# Recognition of TusB by a nanobody

The target was the sulfurtransferase complex subunit TusB from Nitrospirota.

Target sequence: MKRILHILKRKDDAGAVEVIRAQAESNEVTVLLIQEAVDLELQGMKAKVVALAEDAKNQKAFHPQIGYKEMLDYILDSETVVTW

Starting nanobody, numbered sequentially along the chain: EVQLVESGGGLVQAGGSLRLFCAASGFTFSDYIMAWLRQAPGKRREWVALIDWAGNPEYADSVKDRFTISRDNAKNTVSLQMNSLKPEDTAIYFCARLNRNIVLLWGQGTQVTVSS

Here is the predicted structure of the unmutated complex.
């Protein structure tokens, strides 16, 4: 079991979502939504999903928002970081 | 080429002070969040302080009120003033940058050793 951070930038990357969903079944997965992806709603996923507050400003939030310090904690605590 | 070069490390007694410097080159410095990370022997690398492109700092709880991060966008430098140093602060300290795509890059590091 690995601690894996996935960073999504786009709303329309269905391939990335499929990979993340599969990895979440057997790993400790966190998904960080940035840029256009911050308003994406990810349902039915065994992962912790968070959005970067700086990018989600003044938008409807489906997921909890984090700042840069929490983001650094995730990056440094993860064994693998994947950016889509 | 992107370079982050740390300096100012050394041996200091507990309760002492030290100032670290980082010289950055090869990128548009003002576009990046800058940070100091540290790694003690046998431990994971952890963030210590960060400063965003507007100059707003944030600190880990373990160093809050003792350390001060600052940046000079005209000189492409970031510094870390470390006061009231403790043996637990002994580590290699790394200057790091973080771009808007959340890609973290750090330099070679500078050793800080705090003797009791």
């Amino acid at each position: 079991m690995k601690r894996i951070l996935h960073i999504l930038k786009r709303k329309d990357d269905a391939g990335a979502v499929e990979v993340i969903r599969a990895q979440a079944e057997s790993n400790e997965v966190t998904v960080l939504l940035i840029q256009e992806a911050v308003d994406l709603e990810l349902q039915g996923m065994k992962a912790k999903v968070v959005a970067l507050a700086e990018d989600a400003k003044n938008q409807k939030a489906f997921h909890p928002q984090i700042g840069y310090k929490e983001m650094l904690d995730y990056i440094l605590d993860s064994e693998t970081v994947v950016t889509w | 080429e992107v370079q982050l070069v740390e300096s100012g490390g050394g041996l200091v007694q507990a309760g002492g002070s030290l100032r670290l410097f980082c010289a950055a080159s090869g990128f548009t410095f003002s576009d990046y969040i800058m940070a100091w990370l540290r790694q003690a022997p046998g431990k994971r690398r952890e963030w210590v302080a960060l400063i965003d492109w507007a100059g707003n700092p944030e600190y880990a709880d373990s160093v809050k009120d003792r350390f001060t991060i600052s940046r000079d966008n005209a000189k492409n430098t970031v510094s870390l003033q470390m006061n009231s140093l403790k043996p637990e602060d002994t580590a290699i300290y790394f200057c790091a940058r973080l771009n808007r795509n959340i890609v973290l890059l750090w330099g070679q590091g500078t050793q800080v050793t705090v003797s009791s």

All structures and binding effects described here were computed, not measured.

## 1. Mutant L98D, I102E

With L98D and I102E, predicted affinity fell steeply relative to the starting design. Both binder residues lay in CDR3, where L98 had rested against target M71 and I102 against target I7, I34, M71 and I75. The mutant could not be placed reliably on the target. Carboxylates are costly to strip of water and probably suited this nonpolar patch poorly, although the two changes could not be judged separately.

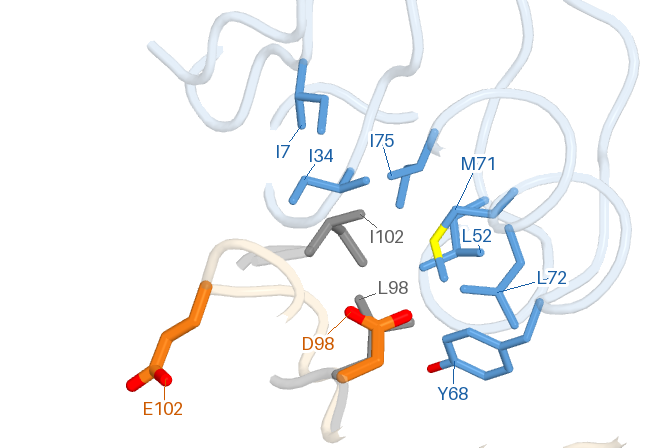
L98D and I102E are laid onto the earlier pose near target I7, I34, M71 and I75, with old side chains gray, new ones orange and target residues blue. Only one of the repeated predictions is pictured each time, with dashes for its possible hydrogen bonds; some don't hold up in repeat predictions, and the text doesn't count them.

## 2. Mutant N101D

N101D was worth a look, because it left predicted binding about where it was. In CDR3, binder N101 had formed a hydrogen bond to Q35 in a target loop. Aspartate kept that bond and added packing and a salt bridge with target K9. An exposed ion pair may only repay the cost of desolvating its charges. The starting design remained the current lead.

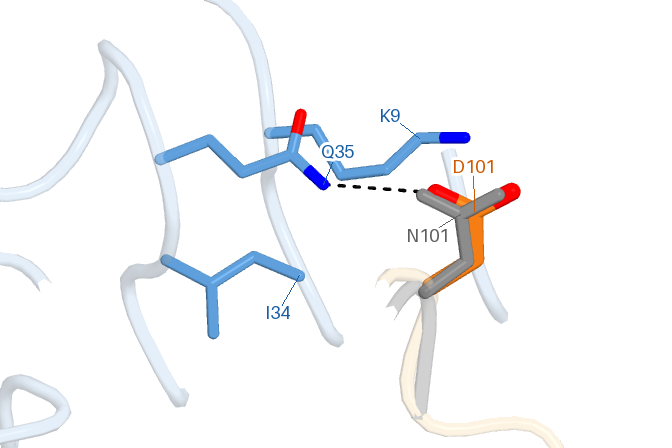
N101D is shown beside target K9, I34 and Q35.

## 3. Mutant I102G

For I102G, modelled binding improved relative to the current lead. Glycine only grazed target I7, M71 and I75, where isoleucine had packed against these residues and I34. Elsewhere, binder L104 gained contact with target L76, while binder L50 lost target Y68. Removing a branched side chain may have let CDR3 settle more comfortably, an advantage that the local contacts alone did not reveal. This mutant became the current lead.

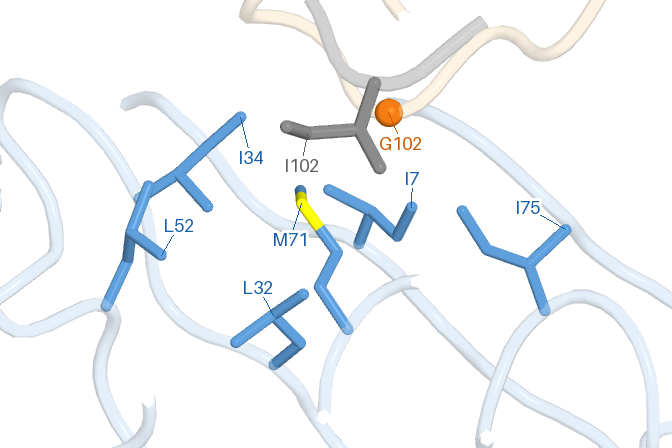
I102G is shown among target I7, I34, M71 and I75.

## 4. Mutant L98V, R100Y

Once the binder took on L98V and R100Y, its predicted engagement with the target was severely impaired. In the current lead, these CDR3 residues made only light contact, L98 with target Y68, M71 and I75, and R100 with target I34 and Q35. No dependable pose emerged for the mutant. Such faint contacts hardly explained the loss, and either change might have disturbed the shape of the loop.

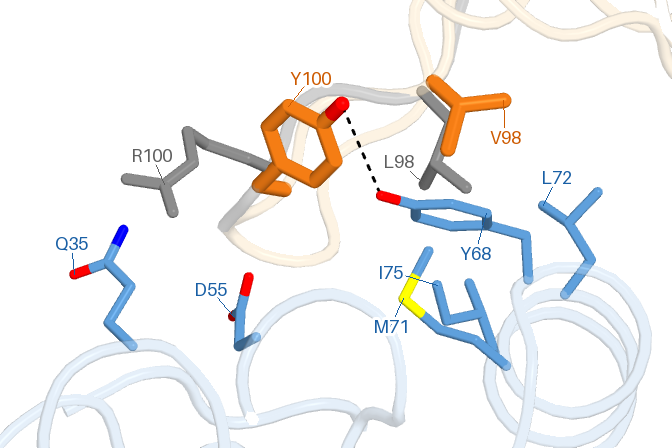
L98V and R100Y are shown near target Q35, Y68, M71 and I75.

## 5. Mutant N101P, L104I

The pair N101P and L104I sent computed affinity sharply down. Binder N101 had supplied the hydrogen bond to target Q35, and binder L104 had lain against L72, I75 and L76 on the target helix. The mutant had no well-defined binding mode. Proline lacks a polar side chain and constrains the backbone, while isoleucine branches closer to the backbone than leucine does. Either could have upset CDR3.

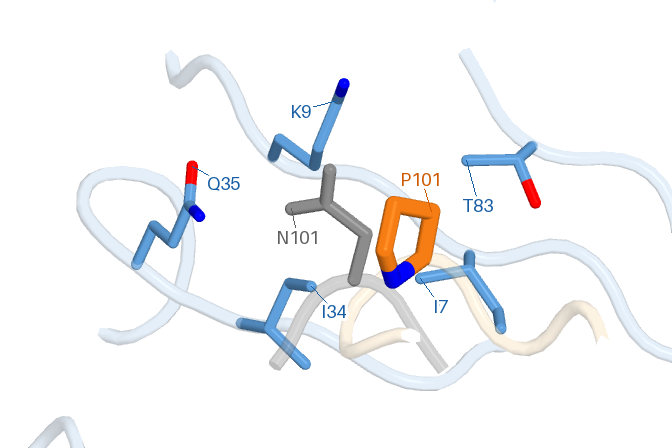
N101P is shown near target K9, I34 and Q35.

## 6. Mutant G102R

G102R merited attention, because it greatly weakened predicted binding. Where binder G102 had brushed target I7, M71 and I75, arginine pressed against target I34 and M71, and binder L50 regained target Y68. The added contact brought no benefit, probably because a long, charged side chain was poorly accommodated on this hydrophobic surface. Glycine was retained.

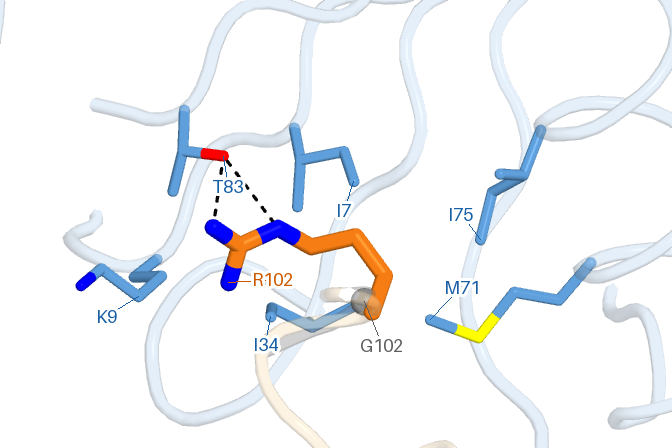
G102R is shown among target I7, I34, M71 and I75.

## 7. Mutant N99D, N101D

With N99D and N101D together, modelled binding improved over the current lead. Position 99 in CDR3 had no persistent target contact before or after. Binder D101 kept the hydrogen bond to target Q35 and added packing and a salt bridge with target K9, while the backbone of binder R100 gained a hydrogen bond to Q35.

N101D alone had been neutral, but in a binder that still carried I102. The gain could therefore have come from N99D, from a glycine-containing loop making better use of D101, or from both. Both changes entered the current lead.

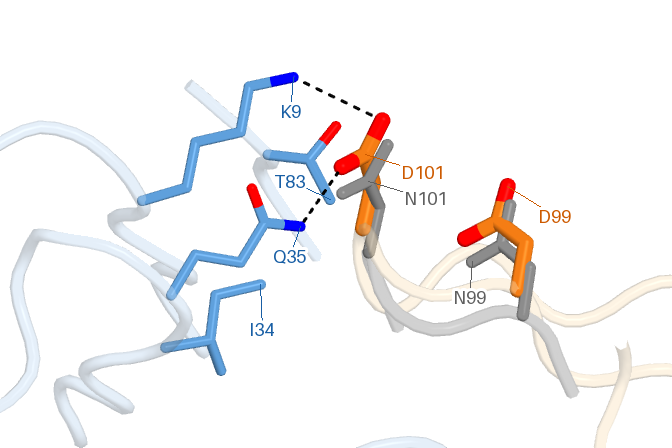
N99D and N101D are shown with target K9, I34 and Q35.

## 8. Mutant L50F, R100Y, L104M

When the binder took on L50F, R100Y and L104M, its expected engagement was badly impaired. In CDR2, F50 covered target Y68, K69 and L72, as leucine had. Binder Y100 only skimmed target I34, Q35 and M71, without the earlier backbone hydrogen bond to Q35. Binder M104 kept target L72 and I75 but lost L76.

Binder D101 also lost its hydrogen bond to Q35, and binder W53 parted from target E54. The pattern suggested a displaced CDR3, though no single change could be blamed.

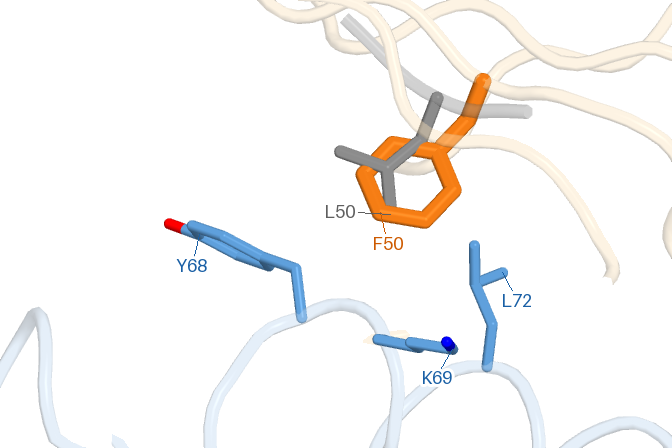
L50F is shown against target Y68, K69 and L72.

## 9. Mutant W53M, E58Y, D101E

The combination of W53M, E58Y and D101E moved predicted affinity down. In CDR2, W53 had packed against target E54 and Y68, and E58 against target K69. Their replacements made only glancing contact, M53 with Y68 and Y58 with K69.

Binder E101 preserved the salt bridge to target K9 and the hydrogen bond to Q35, but shifted its packing from K9 to I34. The R100 backbone bond to Q35 disappeared, while binder R44 gained a hydrogen bond to the backbone of target L76. Looser CDR2 packing and the longer acid were both plausible causes.

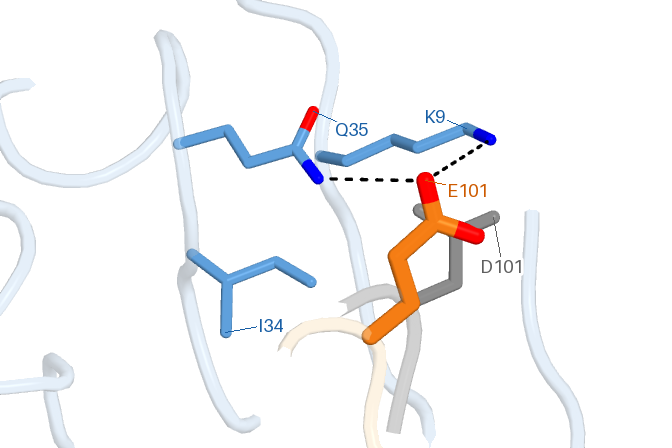
D101E is shown beside target K9, I34 and Q35.

## 10. Mutant I33R, D101G, L104Y

The changes I33R, D101G and L104Y were worth examining, because they severely impaired predicted binding. Binder I33 in CDR1 had leaned on target Y68, D101 had engaged target K9 and Q35, and L104 had fitted against target L72, I75 and L76. The mutant yielded no trustworthy pose. It put a charge at one nonpolar contact, a bulky ring at another, and removed the salt-bridging acid, so several explanations remained open.

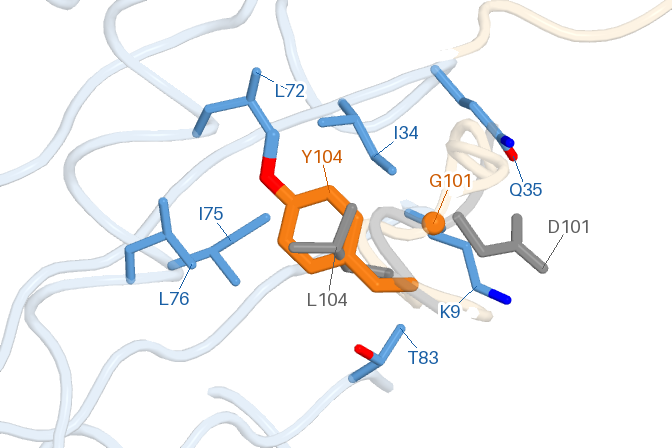
D101G and L104Y are shown near target K9, Q35, L72, I75 and L76.

## 11. Mutant L98G, D101A, G102K

For L98G, D101A and G102K, computed binding deteriorated greatly against the current lead, and the binder's position became uncertain. Glycine removed the side chain that had packed on target M71 and L72, and alanine could not reproduce the polar bonds to target K9 and Q35. Lysine brought a charge to where G102 had lightly met target I7, I34, M71 and I75. This echoed G102R, although the accompanying changes prevented a firm attribution.

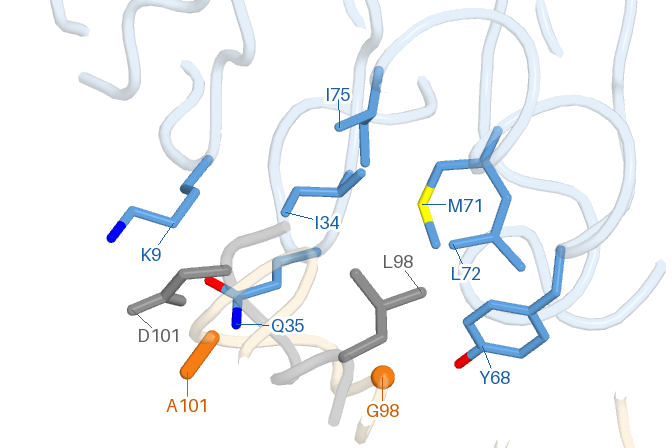
L98G and D101A are shown near target K9, Q35, M71 and L72.

## 12. Mutant V103I

When the binder took on V103I, its predicted engagement was essentially preserved. Valine and isoleucine at this CDR3 position both just reached T83 on a target strand. The extra carbon apparently found little to interact with, and the current lead was unchanged.

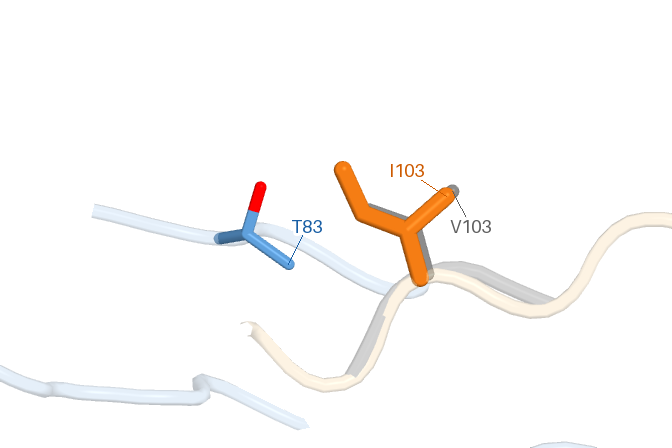
V103I is shown near target T83.

## 13. Mutant L104I

With L104I alone, predicted affinity dropped sharply. Isoleucine still met target L72 and I75 but no longer packed against L76. Although binder L98 gained target Y68, binder D101 lost its packing and salt bridge with target K9, and the R100 backbone lost its bond to target Q35.

Leucine and isoleucine are isomers, so the result pointed to shape. Moving the branch toward the backbone probably shifted CDR3 enough to break polar contacts several residues away. Leucine stayed.

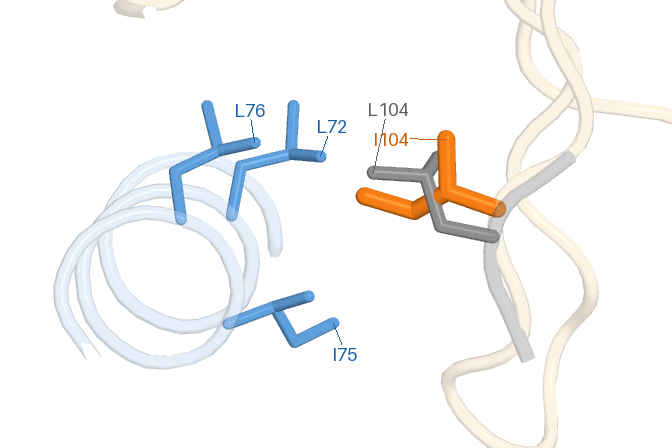
L104I is shown against target L72, I75 and L76.

## 14. Mutant F29V, I33V, V103I

The set F29V, I33V and V103I deserved a look, because it improved predicted binding. In CDR1, position 29 made no lasting target contact with either side chain, and V33 packed on target Y68 as isoleucine had. Binder I103 remained at the fringe of target T83, and D101 lost its packing on target K9 while keeping the salt bridge.

These contacts did not explain the gain. Since V103I alone had been neutral, the CDR1 changes were the likelier source, singly or in combination. All three were carried into the current lead.

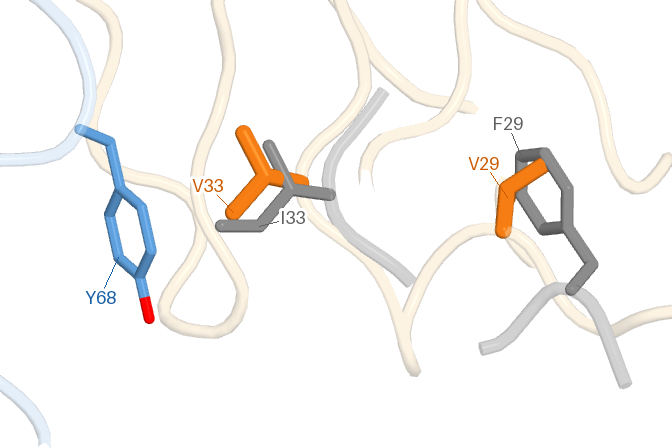
F29V and I33V are shown with target Y68.

## 15. Mutant T28A

For T28A, modelled binding stayed about level with the current lead. Neither threonine nor alanine at this CDR1 position was in steady contact with the target, which was consistent with a site outside the interface. The change was not adopted.

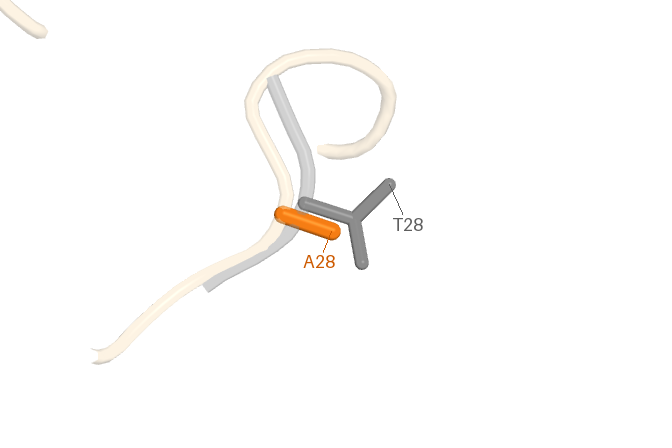
T28A is shown with no target residue close enough to be drawn.

## 16. Mutant V33A, A35I

Once the binder took on V33A and A35I in CDR1, its expected engagement was strongly impaired. Shortening binder V33 removed its contact with target Y68. Binder I35 packed on target L72, which alanine had only brushed, but binder L50 lost its hold on target Y68, K69 and L72. The larger residue at 35 may have crowded L50 away from the helix, though the loss at 33 could also have contributed.

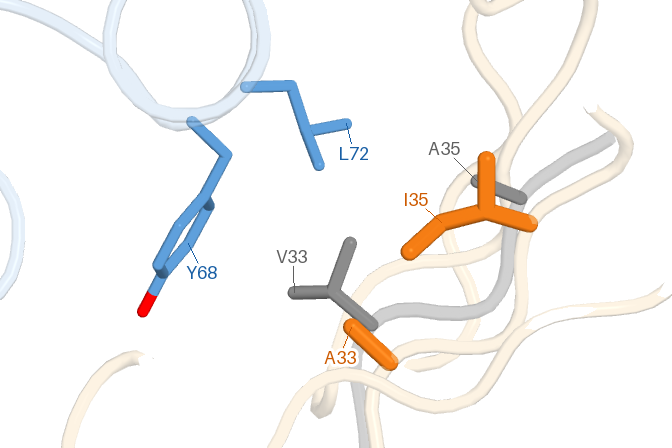
V33A and A35I are shown near target Y68 and L72.

## 17. Mutant G102D

G102D drove computed affinity far down. Binder G102 had lain lightly against target I7, I34, M71 and I75, whereas aspartate made no sustained target contact. Binder R100 gained a salt bridge with target D55 but lost its backbone bond to target Q35. The loop may have rearranged to keep the carboxylate off the nonpolar patch. Both charges had now fared poorly at this position.

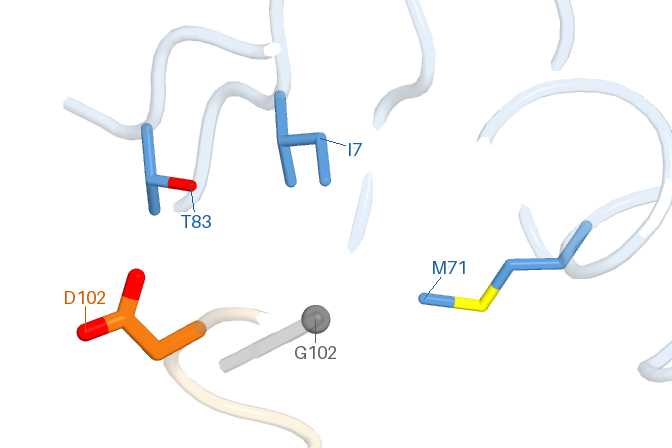
G102D is shown near target I7, M71 and T83.

## 18. Mutant D101Y

D101Y was worth noting, because it weakened predicted binding. Tyrosine lay against target K9 and Q35, but the salt bridge and hydrogen bond made by binder D101 were gone. Aromatic packing apparently could not replace those polar interactions, and aspartate was kept.

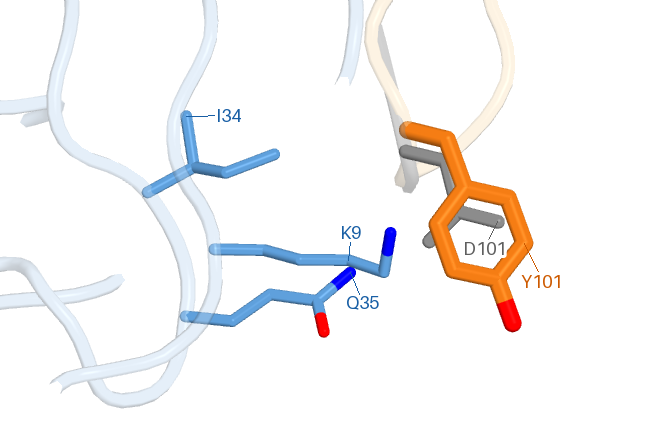
D101Y is shown beside target K9, I34 and Q35.

## The resulting design

The best design overall was mutant 14, which differed from the start by F29V, I33V, N99D, N101D, I102G and V103I. It was predicted to bind far better than the starting nanobody, and its interface was modelled with confidence.

Final sequence: EVQLVESGGGLVQAGGSLRLFCAASGFTVSDYVMAWLRQAPGKRREWVALIDWAGNPEYADSVKDRFTISRDNAKNTVSLQMNSLKPEDTAIYFCARLDRDGILLWGQGTQVTVSS

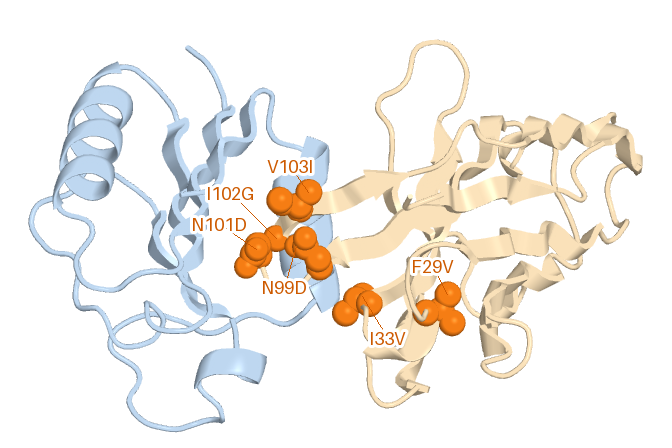
The final complex is shown with the target pale blue, the binder pale orange and the side chains that differ from the start as orange spheres.

## What the predictions favored

The predictions favored well-fitted aliphatic side chains along the target helix from Y68 to D77. Binder V33 met Y68, L50 covered Y68, K69 and L72, L98 met M71 and L72, and L104 spanned L72, I75 and L76. At 104, even isoleucine was a poor substitute for leucine. In CDR2, binder D52 and E58 added packing against target Y68 and K69, respectively.

The binder framework also served this helix, although it was never varied. L37 packed on target L76, and W47 lay against target K69, L72 and L76 while hydrogen bonding to D73. R44 formed a salt bridge with target D77, despite lying near the like charge of target R3.

At the target loops, the favored arrangement was an aspartate at binder 101, paired with K9 and Q35, supported by a hydrogen bond from the R100 backbone to Q35. Beside the hydrophobic patch of target I7, I34, M71 and I75, glycine was the best residue tried at binder 102. Binder positions 28 and 103 tolerated the conservative changes tested.

The predictions argued against charge at binder 102, altered branching at 104 and tyrosine at 101. Less certainly, since these came with other changes, they disfavored replacing L98 or R100, trimming 33 to alanine and enlarging 35. Above all, they favored a CDR3 that could pack on the target helix while keeping its polar bonds to K9 and Q35.